# A nanobody against a dioxygenase ferredoxin

The target is the ferredoxin subunit of anthranilate 1,2-dioxygenase from Bacteroidota. The site spans several strands, their neighbouring loops and the N-terminal segment.

Target sequence: MENFEDDDLEWHKVPVKIDESRNYVKALHVAGKKLCLIKEGDVLSVTSSRCPHAGADLTKGWCEEGKLVCPFHRHRFNLESGKGDEPQHNFIRIYPLKKEDGDFYVGIKKSLWNKIFG

Starting nanobody: AVQLQASGGGFVQPGGSLRLSCAASGFTISIYSMGWFRQAPGKEREFVSAIGPYGSSTYYADSVKGRFTISRDNSKNTVYLQMNSLRAEDTATYYCAAASGIGGGRPLKSVYWGQGTQVTVSS

The predicted pose of the binder on its target:
């Protein structure tokens, strides 16, 4: 079996234990970024934390059947693609997530800064 | 050990059907997008189909739209490909893959690749 990883990604360990027993939407701080962690059923998702509509904090939103709902104006985003519902014409970023040896990791693109001083 | 094992291939006549299964072991597919790829001898591996972790987003290569259906059963840690109206050009080794949710709606960046299963469509 082959494993492939995107060479542009750095994998950052999630610094907290992820509660797998209940559903939630909450802030996740990793690699100096505030991200949004969503647990719904047996699925975990990580997204950007700011709504592209008015910059609202998505970590204060909620999840409805695979969609993240912004608490401000109720914009909805597909947690698989990041695409906003019609007619929003907007997107949020979905960050790669993997589980290895009982720990979770978030994939974040290497910054130009990290490449230079790295 | 992480494994993805595709199965269900075989010999079939044009117009026939096959259902492929891909069972994962050593990891849980529930947080991953899952996909099917195929490779005929002497050709590059090509995308066939993908399904998101919730099962609500599905994607198909144009060459298989309307004929193939991807599905997943997270409780069985398995992804499926129902292949109908098979053609000679569908002959290939079919592979499944898991990807870490990188979006964009096109072929996934795979984290894990499975062992393939041979599909041969010939009269």
């Amino acid at each position: 079996m082959e494993n492939f990883e995107d060479d542009d990604l750095e994998w950052h360990k999630v610094p907290v234990k992820i509660d797998e027993s209940r559903n939630y939407v909450k802030a996740l701080h990793v690699a100096g970024k505030k991200l949004c962690l969503i647990k719904e059923g047996d699925v975990l998702s990580v997204t950007s934390s700011r709504c592209p509509h008015a910059g609202a904090d998505l970590t204060k939103g909620w999840c409805e059947e695979g969609k993240l709902v912004c608490p401000f104006h109720r914009h909805r985003f597909n947690l698989e693609s990041g695409k906003g519902d019609e007619p929003q014409h907007n997107f949020i970023r979905i960050y790669p997530l993997k589980k290895e040896d009982g720990d979770f990791y978030v994939g974040i693109k290497k910054s130009l800064w990290n490449k230079i001083f790295g | 050990a992480v494994q993805l094992q595709a199965s269900g291939g075989g010999f079939v006549q044009p117009g026939g059907s096959l259902r492929l299964s891909c069972a994962a072991s050593g990891f849980t597919i529930s947080i991953y997008s899952m996909g099917w790829f195929r490779q005929a001898p002497g050709k590059e591996r090509e995308f066939v189909s993908a399904i998101g972790p919730y099962g609500s987003s599905t994607y198909y290569a144009d060459s298989v739209k309307g004929r193939f259906t991807i599905s997943r059963d997270n409780s069985k840690n398995t992804v499926y490909l129902q292949m109908n109206s098979l053609r000679a050009e569908d002959t290939a080794t079919y592979y499944c893959a898991a990807a870490s949710g990188i979006g964009g709606g096109r072929p996934l960046k795979s984290v894990y690749w499975g062992q393939g299963t041979q599909v041969t469509v010939s009269s």

All structures and outcomes here are computed predictions, untested by experiment. Each mutant is built on and compared with the working design, the best so far.

At the start, the binder's CDR1 loop lays Ile31 against target Leu44, Leu97, Lys98 and Phe104. CDR2 surrounds target Glu80, while CDR3 reaches target Pro96, Leu97 and Asp6.

## CDR3 and CDR2 around target Glu80

G101W replaces a CDR3 glycine with no lasting target contact. Swapping it in is predicted to leave binding about the same. The tryptophan rests against target Glu80 and hydrogen-bonds to its backbone, so added contact need not bring a gain. Gly101 stays in the binder.

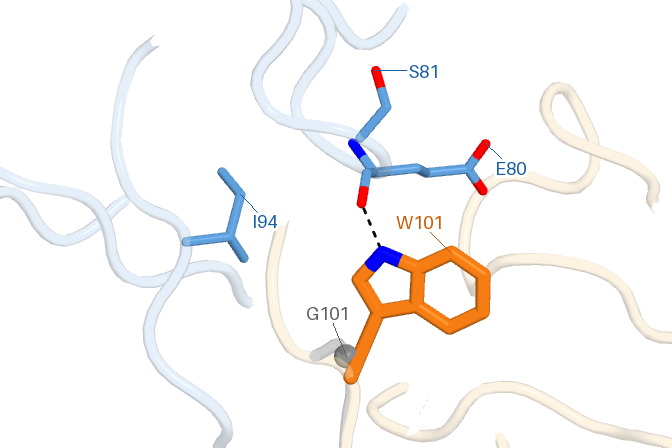
G101W near target Glu80, Ser81 and Ile94, with the old side chain gray, the new one orange and target residues blue. In every panel, a dashed line is a polar contact in that particular model; the text goes by what most predictions agree on, which may be fewer bonds.

S56G, K109G and S110V come together. Binder Ser56 hydrogen-bonds to target Glu80, binder Lys109 lies against target Asp6, and binder Ser110 grazes target Phe4 and Glu5. The binding outlook is likely negative. The mutant cannot be placed reliably, and the mutations' effects cannot be separated.

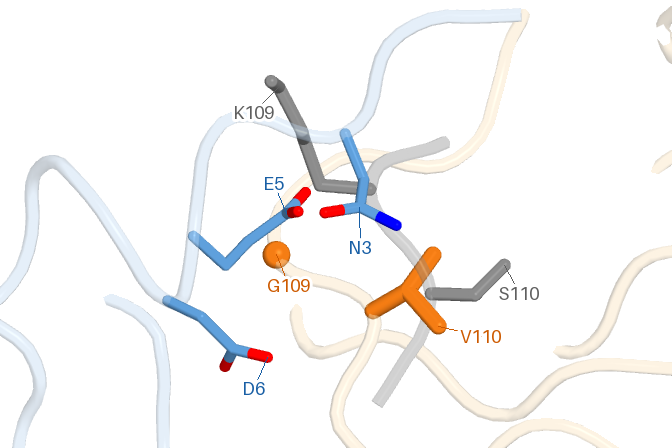
K109G and S110V beside target Asn3, Glu5 and Asp6.

S56G alone removes the CDR2 hydroxyl that bonds to target Glu80. It is worth a look because it greatly impairs predicted binding. No dependable pose emerges; glycine may both cost a polar contact and loosen the loop.

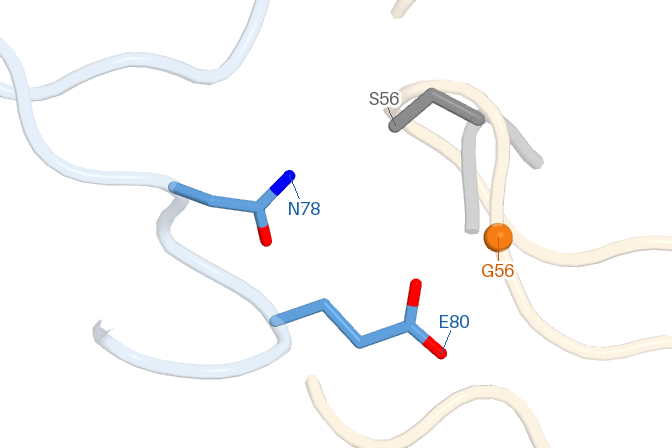
S56G beside target Asn78 and Glu80.

Y54I and V111A now accompany S56G. In CDR2, Tyr54 nestles among target Glu40, Val43, Gly66, Leu79 and Glu80; in CDR3, Val111 brushes target Asn3 and Phe4. Predicted affinity stands far below that of the working design. Placement is uncertain, and although losing the aromatic ring may hurt, S56G could account for the drop.

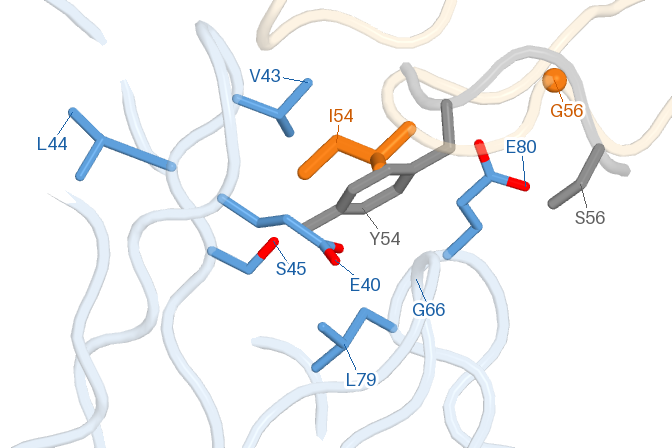
Y54I and S56G, overlaid on the earlier pose, near target Glu40, Val43 and Glu80.

## CDR1 and the CDR2 turn

Y32E, G55R and S57A alter both loops. Binder Tyr32 leans on target Lys98 and bonds to the neighbouring Lys99 backbone, while binder Gly55 and Ser57 hydrogen-bond to target Glu80. The substitutions sharply reduce predicted affinity. The new contacts are unresolved, but lost packing, a lost hydroxyl or a crowded turn could each contribute.

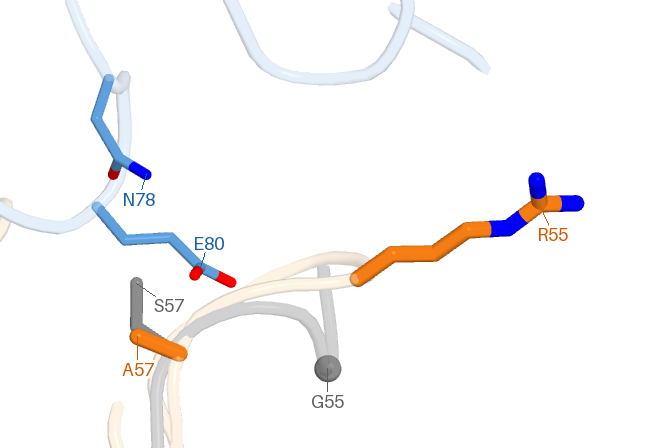
S57A and G55R, overlaid on the earlier pose, near target Asn78 and Glu80.

Next come S30D, G52R and S110Y. Binder Ser30 bonds to the backbone of target Asp42; the other two old residues only skim target Glu80 and the N-terminal segment, respectively. Swapping these in is expected to leave a far weaker binder. With no settled pose, repulsion from target Asp42 is just one possible cause.

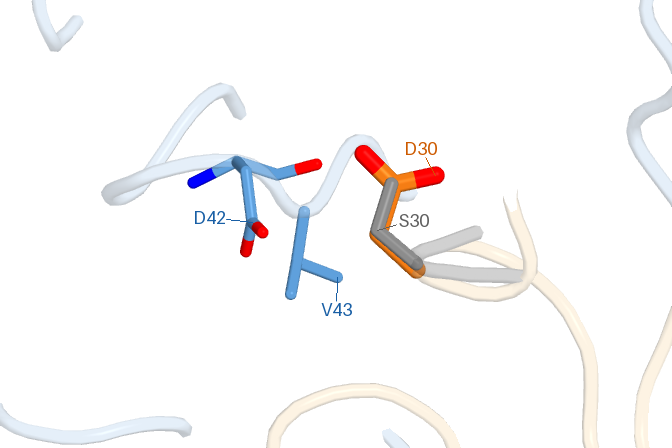
S30D, overlaid on the earlier pose, near target Asp42 and Val43.

G52H, P53H and S56N all replace CDR2 residues near target Glu80, the proline also resting on target Val43. The predicted binding outlook is strongly negative. The geometry is uncertain, though the histidines may be too bulky for this turn.

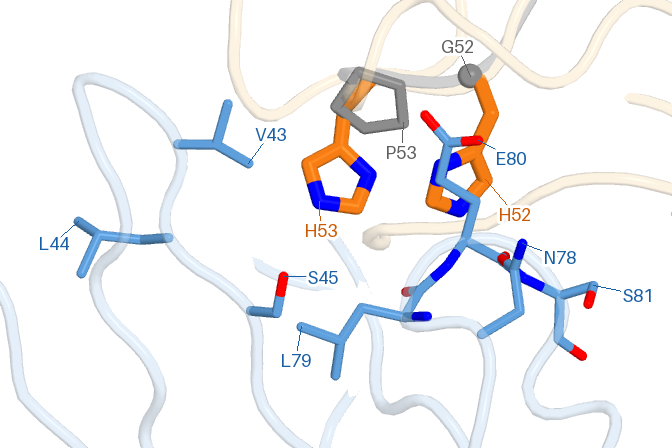
P53H and G52H, overlaid on the earlier pose, near target Val43, Leu79 and Glu80.

S30T adds a methyl group to the CDR1 serine that sits against target Asp42. This small change deserves attention because it impairs modelled binding. No reliable pose results. Since the hydroxyl survives, branching may be the problem.

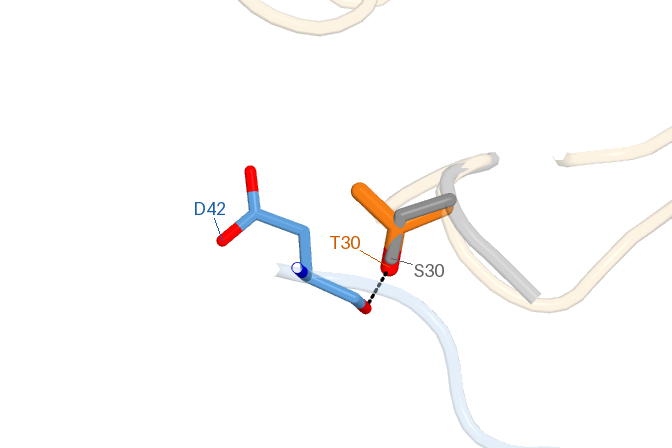
S30T beside target Asp42.

## CDR3, target Glu100 and the N-terminal segment

V111K puts a positive charge where the binder's valine lightly touches target Asn3 and Phe4. Predicted affinity improves over the working design. The lysine forms a salt bridge with target Glu100, which apparently outweighs the like charge of nearby target Lys98. V111K is carried forward.

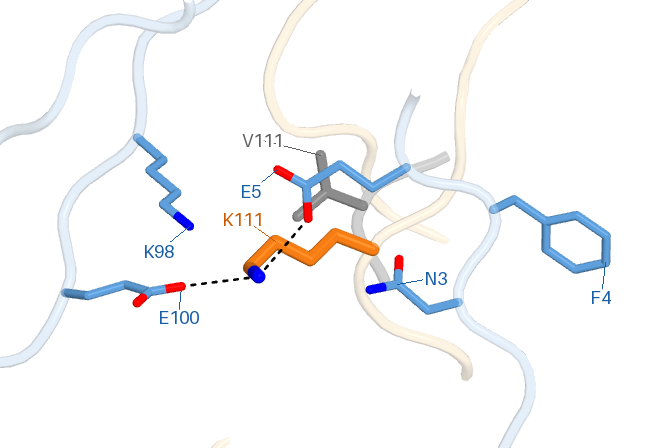
V111K with target Asn3, Phe4, Lys98 and Glu100.

P53E, G105Q and Y112L follow. Binder Pro53 contacts target Val43 and Glu80, binder Gly105 has no steady partner, and binder Tyr112 now hydrogen-bonds to target Glu100. The substitutions greatly reduce computed affinity. The pose is unclear; plausible costs are an acid beside target Glu80 and the missing tyrosine hydroxyl.

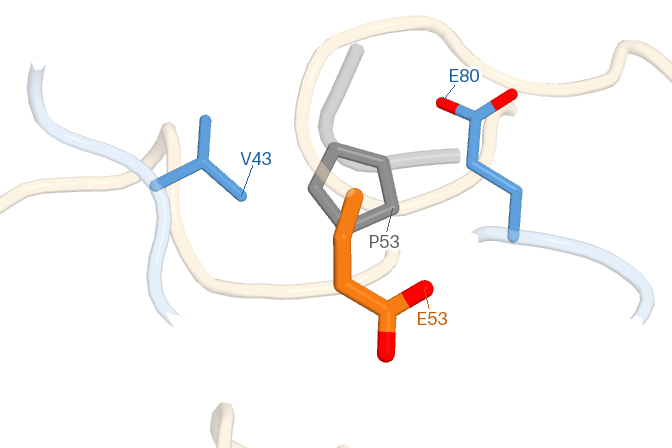
P53E, overlaid on the earlier pose, near target Val43 and Glu80.

S110I replaces a CDR3 serine that now grazes target Asn3 and Glu5. Swapping it in is predicted to leave a weaker binder. The isoleucine finds no lasting partner. Binder Ser100 gains a bond to the target Leu97 backbone, but binder Ile31 and Lys109 lose their packing against target Leu44 and Glu5, respectively, suggesting an unfavourable shift.

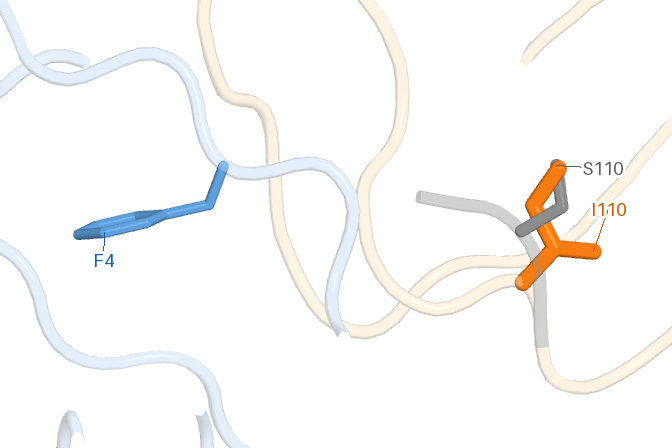
S110I beside target Phe4.

L108R, K109N and S110I change consecutive CDR3 positions. The leucine has no stable contact, the lysine rests on target Glu5, and the serine only brushes the target. The predicted binding outlook is strongly positive, and all three enter the working design.

Binder Arg108 forms a salt bridge with target Asp6. Binder Asn109 hydrogen-bonds to that aspartate and pairs backbones with target Phe4, against which binder Ile110 now packs. Elsewhere, binder Arg106 gains a salt bridge to target Glu2, and binder Ser100 adds contacts with target Pro96 and Leu97. The loop seems to complement both the acidic and aromatic parts of the N-terminal segment. No single mutation earns the credit, and the isoleucine's packing apparently depends on its neighbours.

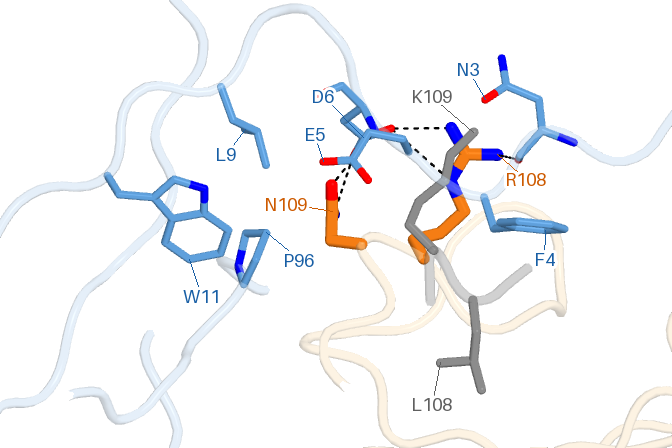
K109N and L108R near target Asn3, Phe4, Glu5 and Asp6.

## The rim and centre of the interface

Y59N shrinks a CDR2 residue that scarcely reaches target Ser81. Predicted affinity is diminished relative to the working design. The asparagine makes no steady contact, and so small a change in contacts does not explain the result.

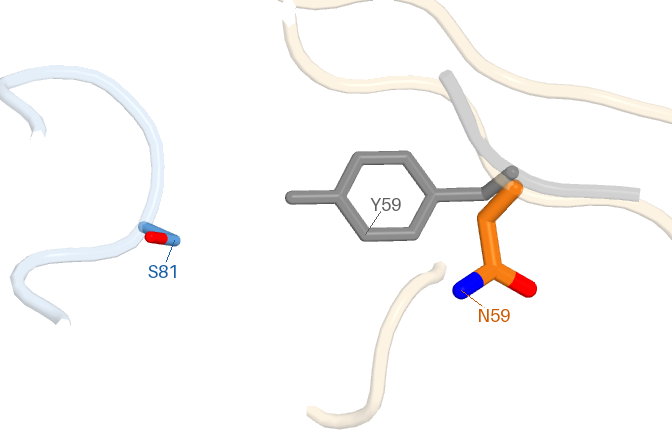
Y59N beside target Ser81.

S30T, S57G and S100D replace a serine in each CDR. In order, these serines hydrogen-bond to the target's Asp42 backbone, its Asn78 and Glu80, and its Leu97 backbone. The substitutions severely reduce expected affinity, leaving no trustworthy pose. S30T is unfavourable alone in the earlier background, and a charge near target Pro96 and Leu97 may add to the cost.

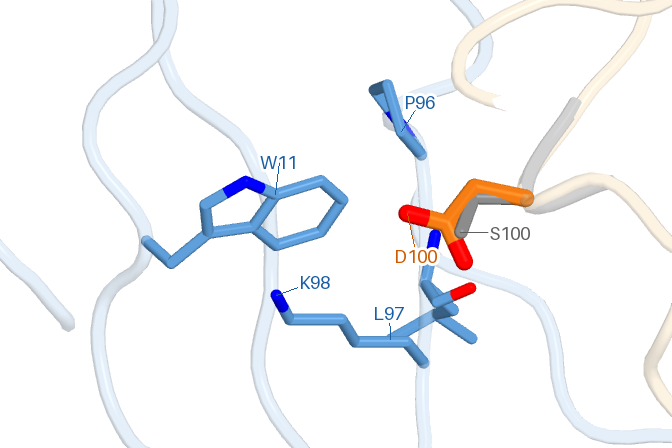
S100D, overlaid on the earlier pose, near target Trp11, Pro96 and Leu97.

R106N removes the CDR3 arginine paired with target Glu2. The substitution greatly reduces predicted affinity. The binder's position becomes uncertain, probably because a short, neutral amide cannot replace the salt bridge.

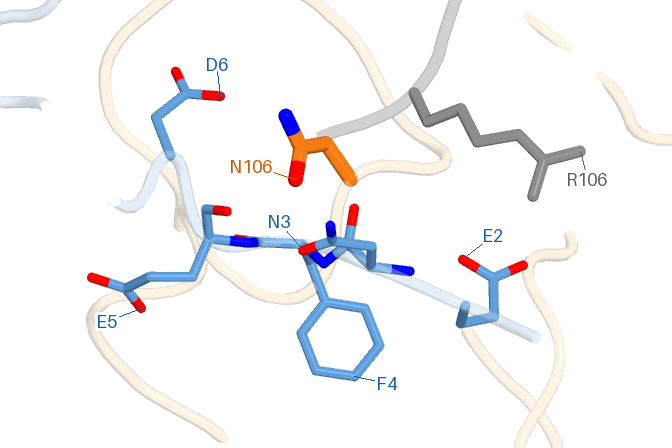
R106N beside the target segment from Glu2 to Asp6.

S56H puts an imidazole ring in place of the CDR2 hydroxyl bonded to target Glu80. Swapping it in is predicted to leave a stronger binder, and it is kept. The histidine bonds to the backbone of target Glu65, while its own backbone bonds to target Glu80. Unlike glycine, it can link these two target loops, which may explain the gain.

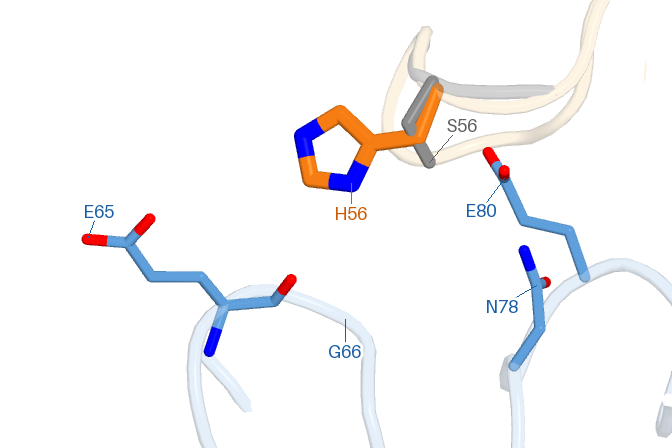
S56H with target Glu65, Gly66, Asn78 and Glu80.

## The whole interface

The best design carries S56H, L108R, K109N, S110I and V111K. It has a confidently modelled interface and is predicted to bind far better than the start. Here binder Arg108 bonds to the backbone of target Asn3 instead of pairing with target Asp6.

Final sequence: AVQLQASGGGFVQPGGSLRLSCAASGFTISIYSMGWFRQAPGKEREFVSAIGPYGHSTYYADSVKGRFTISRDNSKNTVYLQMNSLRAEDTATYYCAAASGIGGGRPRNIKYWGQGTQVTVSS

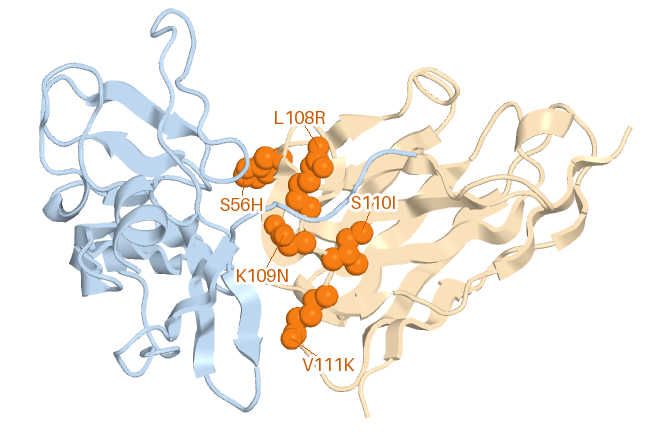
The final complex, with the target pale blue, the binder pale orange and side chains that differ from the start as orange spheres.

The predictions favour a binder whose CDR1 offers a small hydroxyl at position 30, a hydrophobic side chain at 31 and an aromatic one at 32. In CDR2, they favour histidine at 56 and keeping Tyr59, with the Pro53, Tyr54, Gly55 and Ser57 arrangement around target Glu80 intact. For binder positions 31, 32, 53 to 55 and 57, the support comes only from contacts or combined mutations.

In CDR3, they favour positive charges at 106 and 111, facing target Glu2 and Glu100. They also favour binder Arg108, Asn109 and Ile110 as a set along the target's N-terminal segment, with binder Ser100 left against target Leu97. They argue against glycine at binder position 56, threonine at 30, asparagine at 106 and isoleucine alone at 110, and more tentatively against crowding the CDR2 turn or adding acids opposite this acidic surface.